The starting design is a 63-residue minibinder that rests two helices against the strands and loops of a flagellar brake protein from Methylomarinovum. All structures and outcomes described here are model predictions, so experiments might show different effects on binding.

The target sequence, which may be one domain of the protein: MLKSLQQNETVISLYFPDRPDKEYASSVFEVGRGTLLLDQVSDSEGHEALLARRKFRAMSKYKGVTVTFDCHLAGLQEDGDGVRYQVAFPERVFYPQLRETFRLKIHDLQIPIHIRGHSPDGAGETVAGQVDDIGYNGVGFILESNLFIRKLDVLRYCVIRLGEDRNLTFDLRVCNVRAIVKGRRYRIGGKFVNLSGRNAALIRREVTRFQRLLRQQEREGGSD

The starting binder sequence: MTEKEKKRRRLKKFIGLLEDSIQEDRNQLKYGDLSEEEREDIEQQIEAYKDQKENFEDMLRKL

Predicted structure:
């Protein structure tokens, strides 16, 4: 992704936490090993702010989506009459559409999930529930079972059954537990943990497939 | 040990752990620096734990 920004001569917006309404423009000159080189901001106020604060947020567009990086000035490279900013390579890139609130509501698709938990009848009992929503980093589901479940529990060996021998398998850290119908029905929300690259790719593929299905249904029914 | 005795032991354990979790959440509501959204989430969680606890207490009484 960062190399794509370099190849496209991408303009990068710079923001400082104490001036969230002020935008300064730069561009990616080079993506190096462990660092980015950014062109000097032509605005003298922005240049002085960068030198004084050393930390900033960079924002750019990648494939039509706004992305942000938390950046730290590591050094300066001389370039004729000016400088280029040596910026520490970001460990994380934020896509706003992948924030915690991004979840596809798929309850109506009646997708089963199987989880293991502790019950009065034994440890490790597998029970079935129904997927409520899903995103790239987690899932919400509904249970009608007497499992003992608390926030921060790790539910291992969860399986979402998509049909046609397509299954998503993962471990889940419980983030919230809500009673929907007292004594009978609970909603559990969680984040995927310990995902392999392969399982993350499978989840991403299937979430994207659901997104396309939901958009197609909206076009076919939403005109009325 | 019978299956009935095992179930009674598990129910008592779950009830105790839920009581502990409810108290931890109440402490966060009282002492924590929480946003309104965080407060609402914790309040909903306490209600879910109370509901689980009540279900397990009913099961224990019926053994």
């Amino acid at each position: 992704m960062l190399k794509s920004l370099q190849q496209n001569e991408t303009v990068i917006s710079l923001y400082f936490p104490d001036r969230p309404d002020k935008e300064y423009a730069s561009s990616v000159f080079e993506v190096g090993r462990g660092t980015l080189l950014l062109d000097q901001v032509s605005d003298s106020e922005g240049h002085e702010a960068l030198l004084a604060r050393r930390k900033f947020r960079a924002m750019s567009k990648y494939k039509g989506v706004t992305v942000t990086f938390d950046c730290h000035l590591a050094g300066l490279q001389e370039d004729g009459d000016g400088v280029r900013y040596q910026v520490a390579f970001p460990e994380r890139v934020f896509y706003p559409q992948l924030r915690e609130t991004f979840r596809l509501k798929i309850h109506d698709l009646q997708i089963p999930i199987h989880i293991r938990g502790h019950s009065p009848d034994g440890a490790g009992e597998t029970v079935a529930g129904q997927v409520d929503d899903i995103g790239y980093n987690g899932v919400g589901f509904i249970l009608e079972s007497n499992l003992f479940i608390r926030k921060l529990d790790v539910l291992r060996y969860c399986v979402i059954r998509l049909g046609e021998d397509r299954n998503l398998t993962f471990d889940l850290r419980v983030c919230n537990v809500r009673a929907i119908v007292k004594g009978r029905r609970y909603r559990i929300g969680g984040k995927f943990v310990n995902l392999s690259g392969r399982n993350a790719a499978l989840i991403r593929r299937e979430v994207t497939r659901f997104q396309r299905l939901l958009r197609q249904q909206e076009r076919e029914g939403g005109s009325d | 040990m019978t299956e009935k005795e095992k179930k009674r032991r598990r129910l008592k354990k779950f009830i105790g752990l839920l009581e502990d979790s409810i108290q931890e959440d109440r402490n966060q509501l009282k002492y924590g620096d929480l946003s309104e959204e965080e407060r609402e989430d914790i309040e909903q969680q306490i209600e879910a734990y109370k509901d689980q606890k009540e279900n397990f207490e009913d099961m224990l009484r019926k053994l």

On binder helix 1, K7, R10, L11 and F14 gather around the target loop containing P120, while F14, L17 and L18 cover target F148. Helix 2 adds F56 and M59 to this largely nonpolar patch. Its more polar stretch, from D41 to N55, runs past target R178, K151 and Y186. Throughout, target residues are marked as such, and all others belong to the binder.

How does Q44R/F56S compare with the starting design?

Result: Computed binding goes down sharply, and the candidate cannot be placed reliably on the target. Q44 originally hydrogen-bonds to target R178, and F56 lies against target P120, N146 and F148. Arginine may be repelled by the target's arginine, while serine is probably too small and polar to replace a phenyl ring.

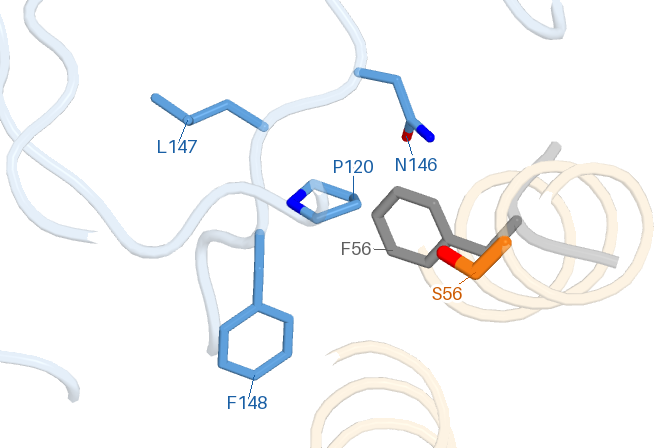
F56S beside target P120, N146 and F148, with the old side chain in gray, the new one in orange and target residues in blue. Here and below, any dashes link polar atoms that lie close in one sampled model; the text follows the consensus of the predictions, so the two can differ.

What does F14E/N55Y do?

Result: It is predicted to bind far worse, with no dependable bound arrangement. F14 normally covers target H118, S119, P120 and F148, where burying a charged glutamate is likely costly. Tyrosine may also be too bulky to reproduce the hydrogen bond from N55 to target Y186.

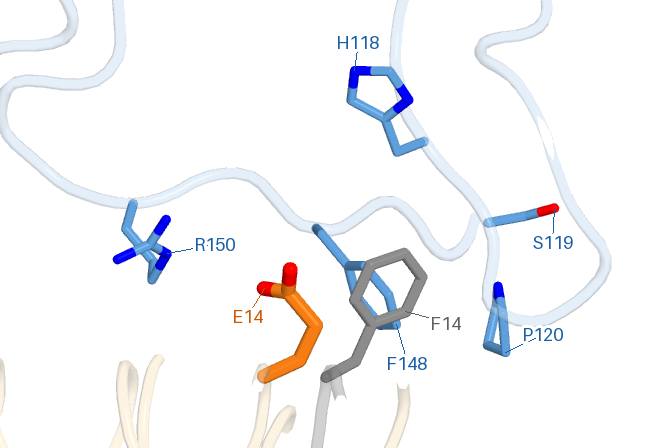
F14E with target H118, S119, P120, F148 and R150.

How does F14V/S21E fare?

Result: This pair comes out far behind in the prediction, and its position on the target is uncertain. Valine is nonpolar but probably cannot span target P120 and F148 as F14 does. S21 hydrogen-bonds to target R150, and any attraction that glutamate offers that arginine fails to rescue the pair.

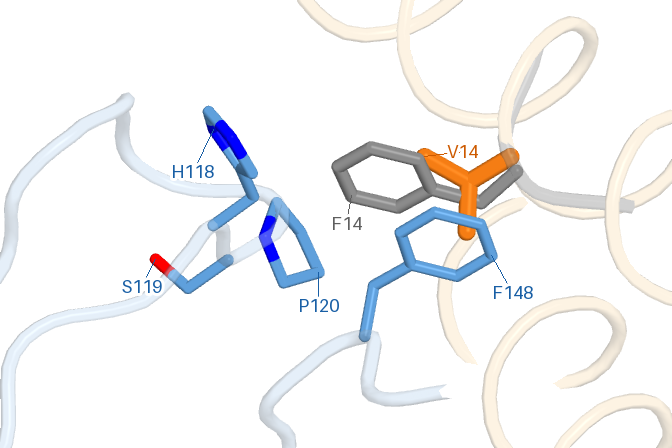
F14V overlaid on the earlier design's pose, near target H118, P120 and F148.

What happens with Q44E/F56M on helix 2?

Result: The pair is predicted to be strongly deleterious. Despite its complementary charge, E44 only grazes target R178 and V177, losing the hydrogen bond that Q44 makes. M56 still reaches target F148 but no longer target P120 or N146, suggesting that a flexible chain fills this space less well than a ring. A new hydrogen bond from R10 to the backbone of target D121 does not compensate.

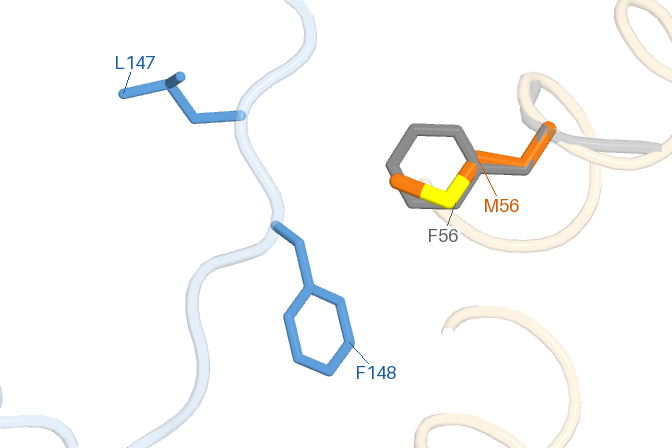
F56M near target L147 and F148, with the old binder superimposed on the new pose.

What is the effect of L18M/N55Y?

Result: Computed binding falls a long way. M18 keeps leucine's contacts with target F148 and R150, but Y55 leaves target G183 and Y186 for target N146, which F56 and M59 cease to touch. Q52 loses its hydrogen bond to the backbone of target I149, although Q45 gains one to that of target V177. The large tyrosine may be crowding its neighbors on helix 2.

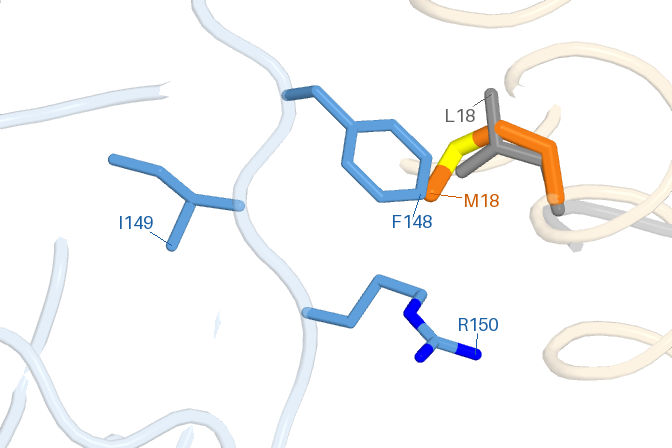
L18M beside target F148, I149 and R150, with the old binder overlaid on the new pose.

Where does R10H/D41S stand?

Result: It comes out behind the starting design in the prediction. H10 preserves the hydrogen bond to the backbone of target P120 but lacks arginine's reach to target D121 and G122. Short, neutral S41 gives up the salt bridge to target R178, and Q44 stops hydrogen-bonding to that residue too. Losses at either site could be responsible.

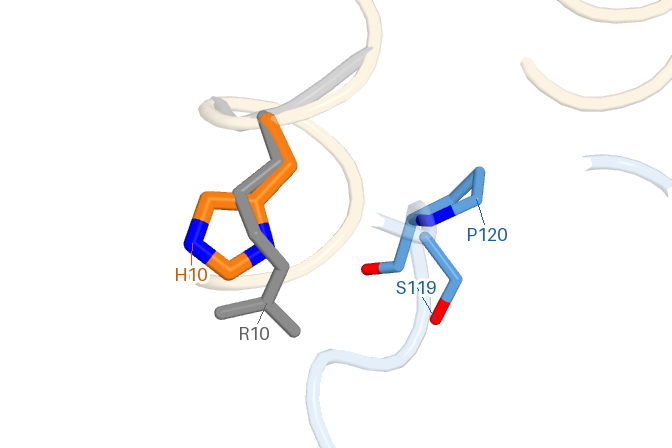
R10H next to target S119 and P120, with the old binder aligned to the new pose.

What about K7R/L18F on helix 1?

Result: The candidate is predicted to bind worse. R7 retains the salt bridge to target D121, and F18 meets target F148 and R150 as leucine does. The losses appear on helix 2, where Q44 leaves target R178 and Q52 loses its hydrogen bond to target I149. Extra bulk on one helix may shift how the other sits.

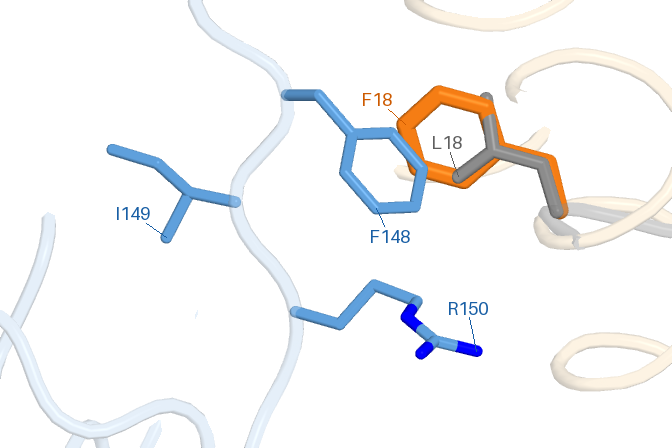
L18F with target F148, I149 and R150.

How does the binder respond to F14P/Q52H?

Result: Computed binding drops steeply, leaving no trustworthy model of the complex. Proline removes the ring lying over target P120 and F148, and it tends to distort helices. Histidine may also be unable to match the hydrogen bond from Q52 to the backbone of target I149.

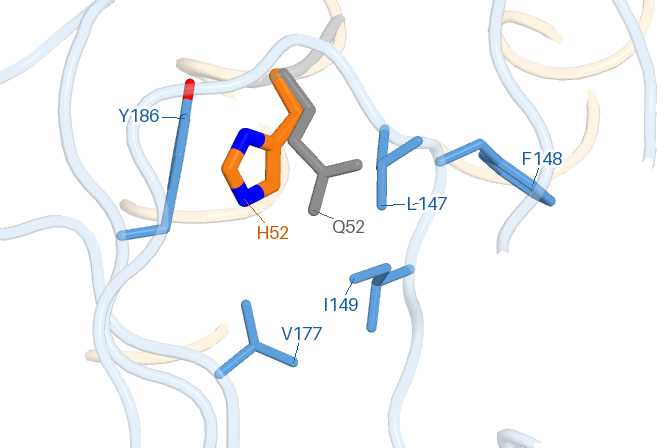
Q52H placed on the earlier design's pose, among target F148, I149, V177 and Y186.

What comes of F14K/N55Q?

Result: A large deleterious effect is predicted, and the binding geometry is unresolved. Lysine brings a charge to the mostly nonpolar surface that F14 covers. Glutamine keeps the amide of N55, but its added length could misalign the hydrogen bond to target Y186.

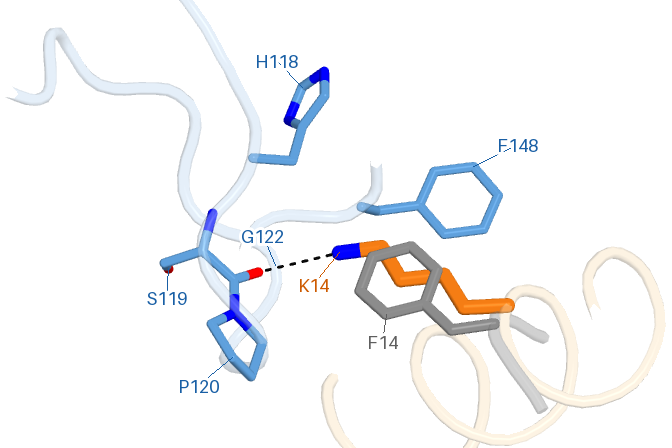
F14K near target H118, P120, G122 and F148.

What does R26E/Q44L change?

Result: Computed binding goes up, and this becomes the best design so far, with both substitutions carried forward. L44 lies against target R178 without glutamine's hydrogen bond, plausibly using the nonpolar stem of the arginine. The backbone of L17 also gains a hydrogen bond to target R150. Position 26 has no lasting target contact before or after, though reversing its charge might suit a site rich in arginine and lysine.

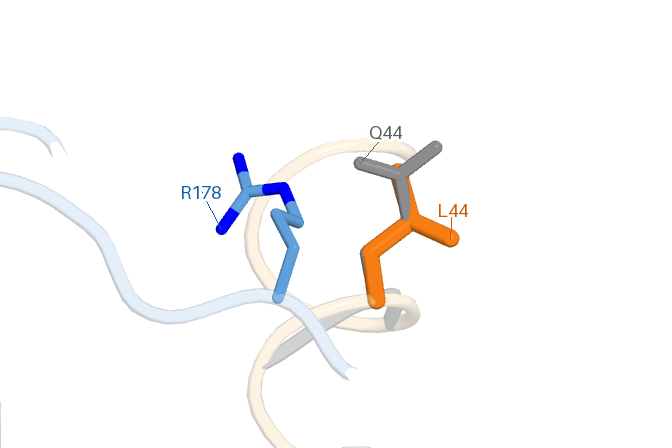
Q44L beside target R178, with the old binder superimposed on the new pose.

How does adding D51E/Q52M turn out?

Result: It comes out ahead in the prediction, so both substitutions join the best design so far. Position 51 trades its hydrogen bond and contact with target Y186 for contact with target K182. M52 loses glutamine's hydrogen bond to target I149, but it rests against target Y186 and hydrogen-bonds to it through its own backbone. Methionine's flexible, nonpolar chain may suit that aromatic neighbor, although neither substitution is tested alone.

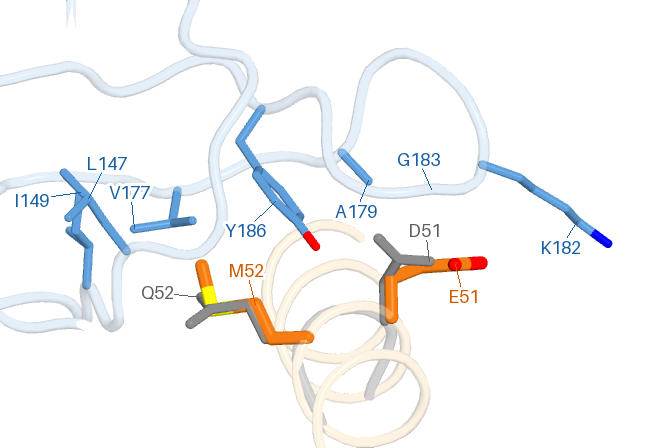
Q52M and D51E with target I149, V177, A179, K182 and Y186.

What follows from K7Y/M59T?

Result: The candidate is predicted to bind much worse than the best design so far. Y7 touches target P120 and D121 but cannot form lysine's salt bridge. The shorter T59 loses methionine's hold on target P120 and N146, and the hydrogen bond from M52 to target Y186 disappears. Both helices seem to loosen their grip on the same target loop.

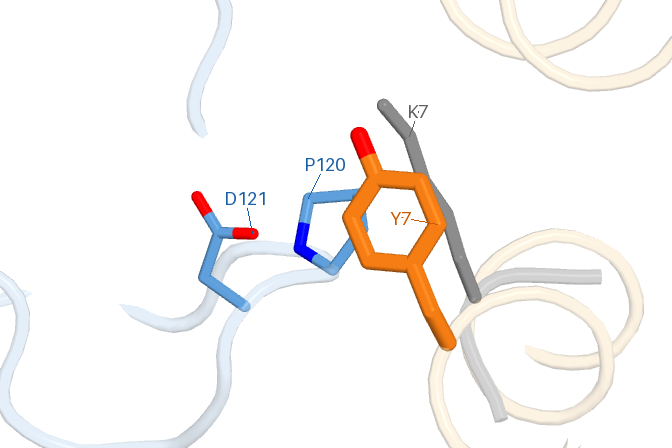
K7Y next to target P120 and D121.

How does F14P/E51D compare?

Result: Computed binding goes down. P14 retains target H118 and F148 but loses target S119 and P120. K7 and R10 also lose their packing against that target proline, and the salt bridge from K7 to target D121 breaks, consistent with a disturbed helix 1. The restored D51 touches target R184 and Y186 instead of target K182. Helix 2 gains contacts with target A179, apparently too little to offset the losses.

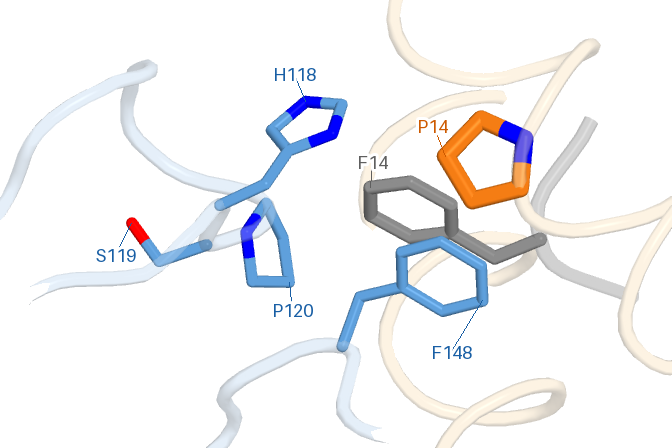
F14P with target H118, S119, P120 and F148.

What is the outcome for L17V/D41N?

Result: These substitutions are predicted to be deleterious. V17 touches target F148 and R150 but lacks the backbone hydrogen bond that L17 makes to the latter. L18 loses contact with target R150, and M52 loses its hydrogen bond to target Y186. Neutral N41 forfeits the salt bridge to target R178, as serine does, which suggests that charge matters here.

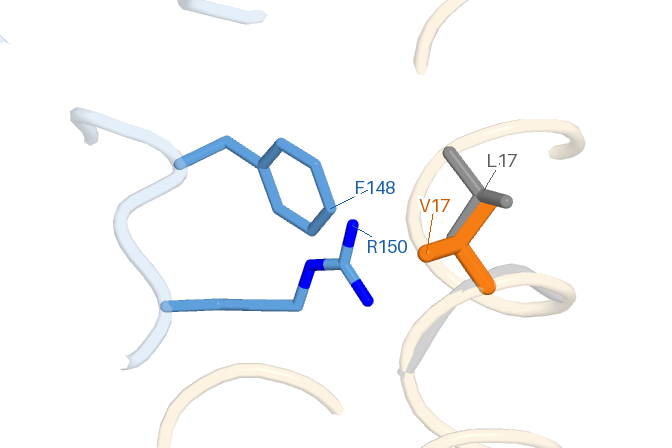
L17V near target F148 and R150, with the old binder overlaid on the new pose.

And L11F/M52I?

Result: The prediction puts it far behind, with no convincing placement on the target. L11 normally sits against target P120, and M52 against target Y186. Both replacements are nonpolar, so shape is a likely problem: phenylalanine adds bulk, while isoleucine branches near the backbone and lacks methionine's reach.

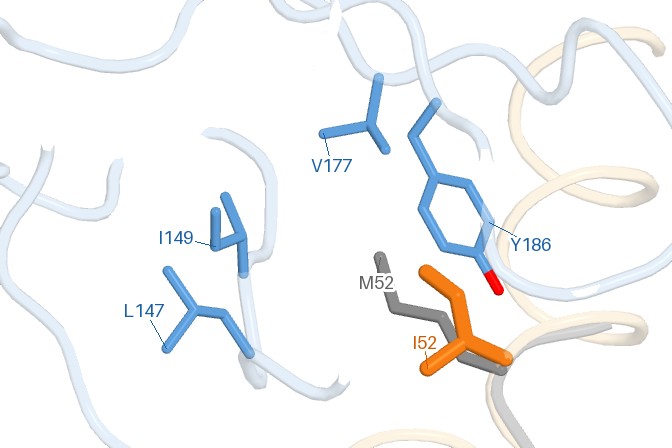
M52I set onto the earlier design's pose, with target L147, I149, V177 and Y186.

What happens with D25L/I42T?

Result: It is predicted to bind better, and both substitutions are kept in the best design so far. Neither position touches the target steadily, before or after. Q45, however, leaves target K151 to hydrogen-bond with target R178 and the backbone of target V177, while E51 gains contact with target A179. The substitutions may adjust how the helices sit together, but the contacts do not establish the cause.

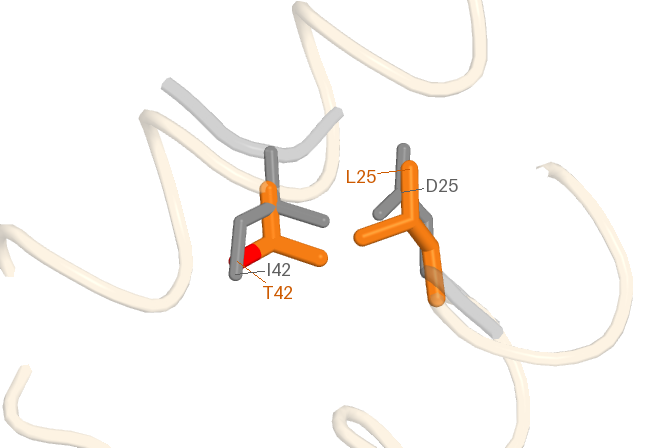
D25L and I42T, with no target residue close enough to be drawn.

How does L17I/F56L perform?

Result: Computed binding goes down by a wide margin, and no reliable complex emerges. L17 and F56 both lie against target F148 beforehand, with F56 also reaching target P120 and N146. Altered branching and the loss of the ring may spoil this fit even though both positions stay hydrophobic.

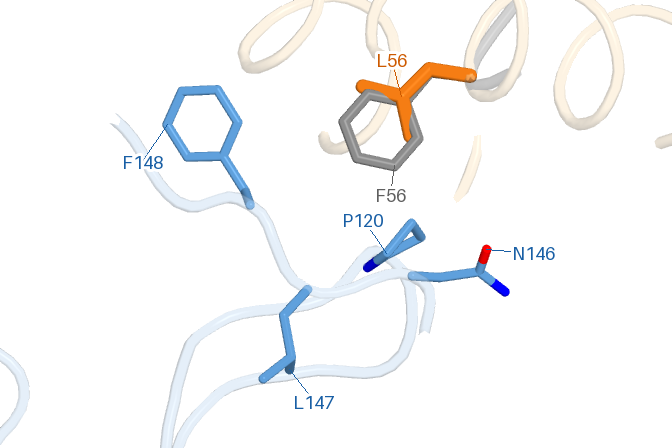
F56L overlaid on the earlier design's pose, beside target P120, N146 and F148.

Which design is best overall?

The design carrying D25L/R26E/I42T/Q44L/D51E/Q52M is predicted to bind far better than the start, and its interface is modelled with confidence.

Its sequence: MTEKEKKRRRLKKFIGLLEDSIQELENQLKYGDLSEEEREDTELQIEAYKEMKENFEDMLRKL

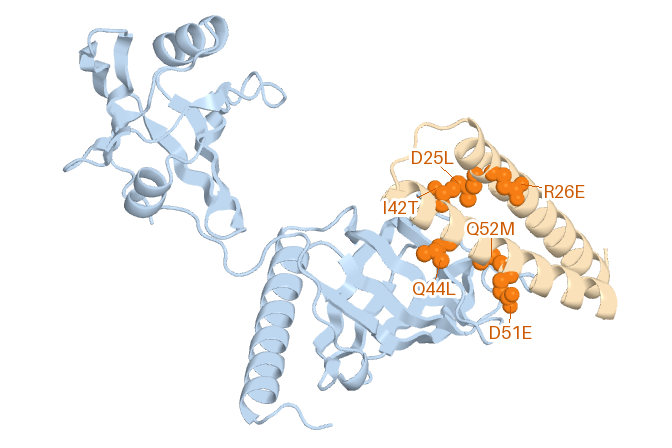
The whole final complex, with the target in pale blue, the binder in pale orange and side chains that differ from the start as orange spheres.

What does this target want from a binder?

The predictions favor a closely fitted nonpolar surface over target P120 and F148, built from phenylalanine at 14 and 56, leucine at 11, 17 and 18, and methionine at 52 and 59. Around it, they favor complementary charges, with K7 facing target D121 and D41 facing target R178. That arginine also takes a nonpolar neighbor in L44 and a hydrogen-bonding partner in Q45. Further hydrogen bonds link R10 to the backbone of target P120, S21 to target R150, Y49 to the backbone of target K151, and N55 to target Y186. Positions outside the contact surface, such as 25, 26 and 42, may help indirectly.

The predictions disfavor candidates that replace either phenylalanine, remove the charge at 7 or 41, enlarge N55, or put proline in helix 1. Even swaps among hydrophobic residues in the central patch come out behind. Because every candidate changes two positions together, these preferences are inferences, best supported where a pattern recurs, as it does at F14 and F56.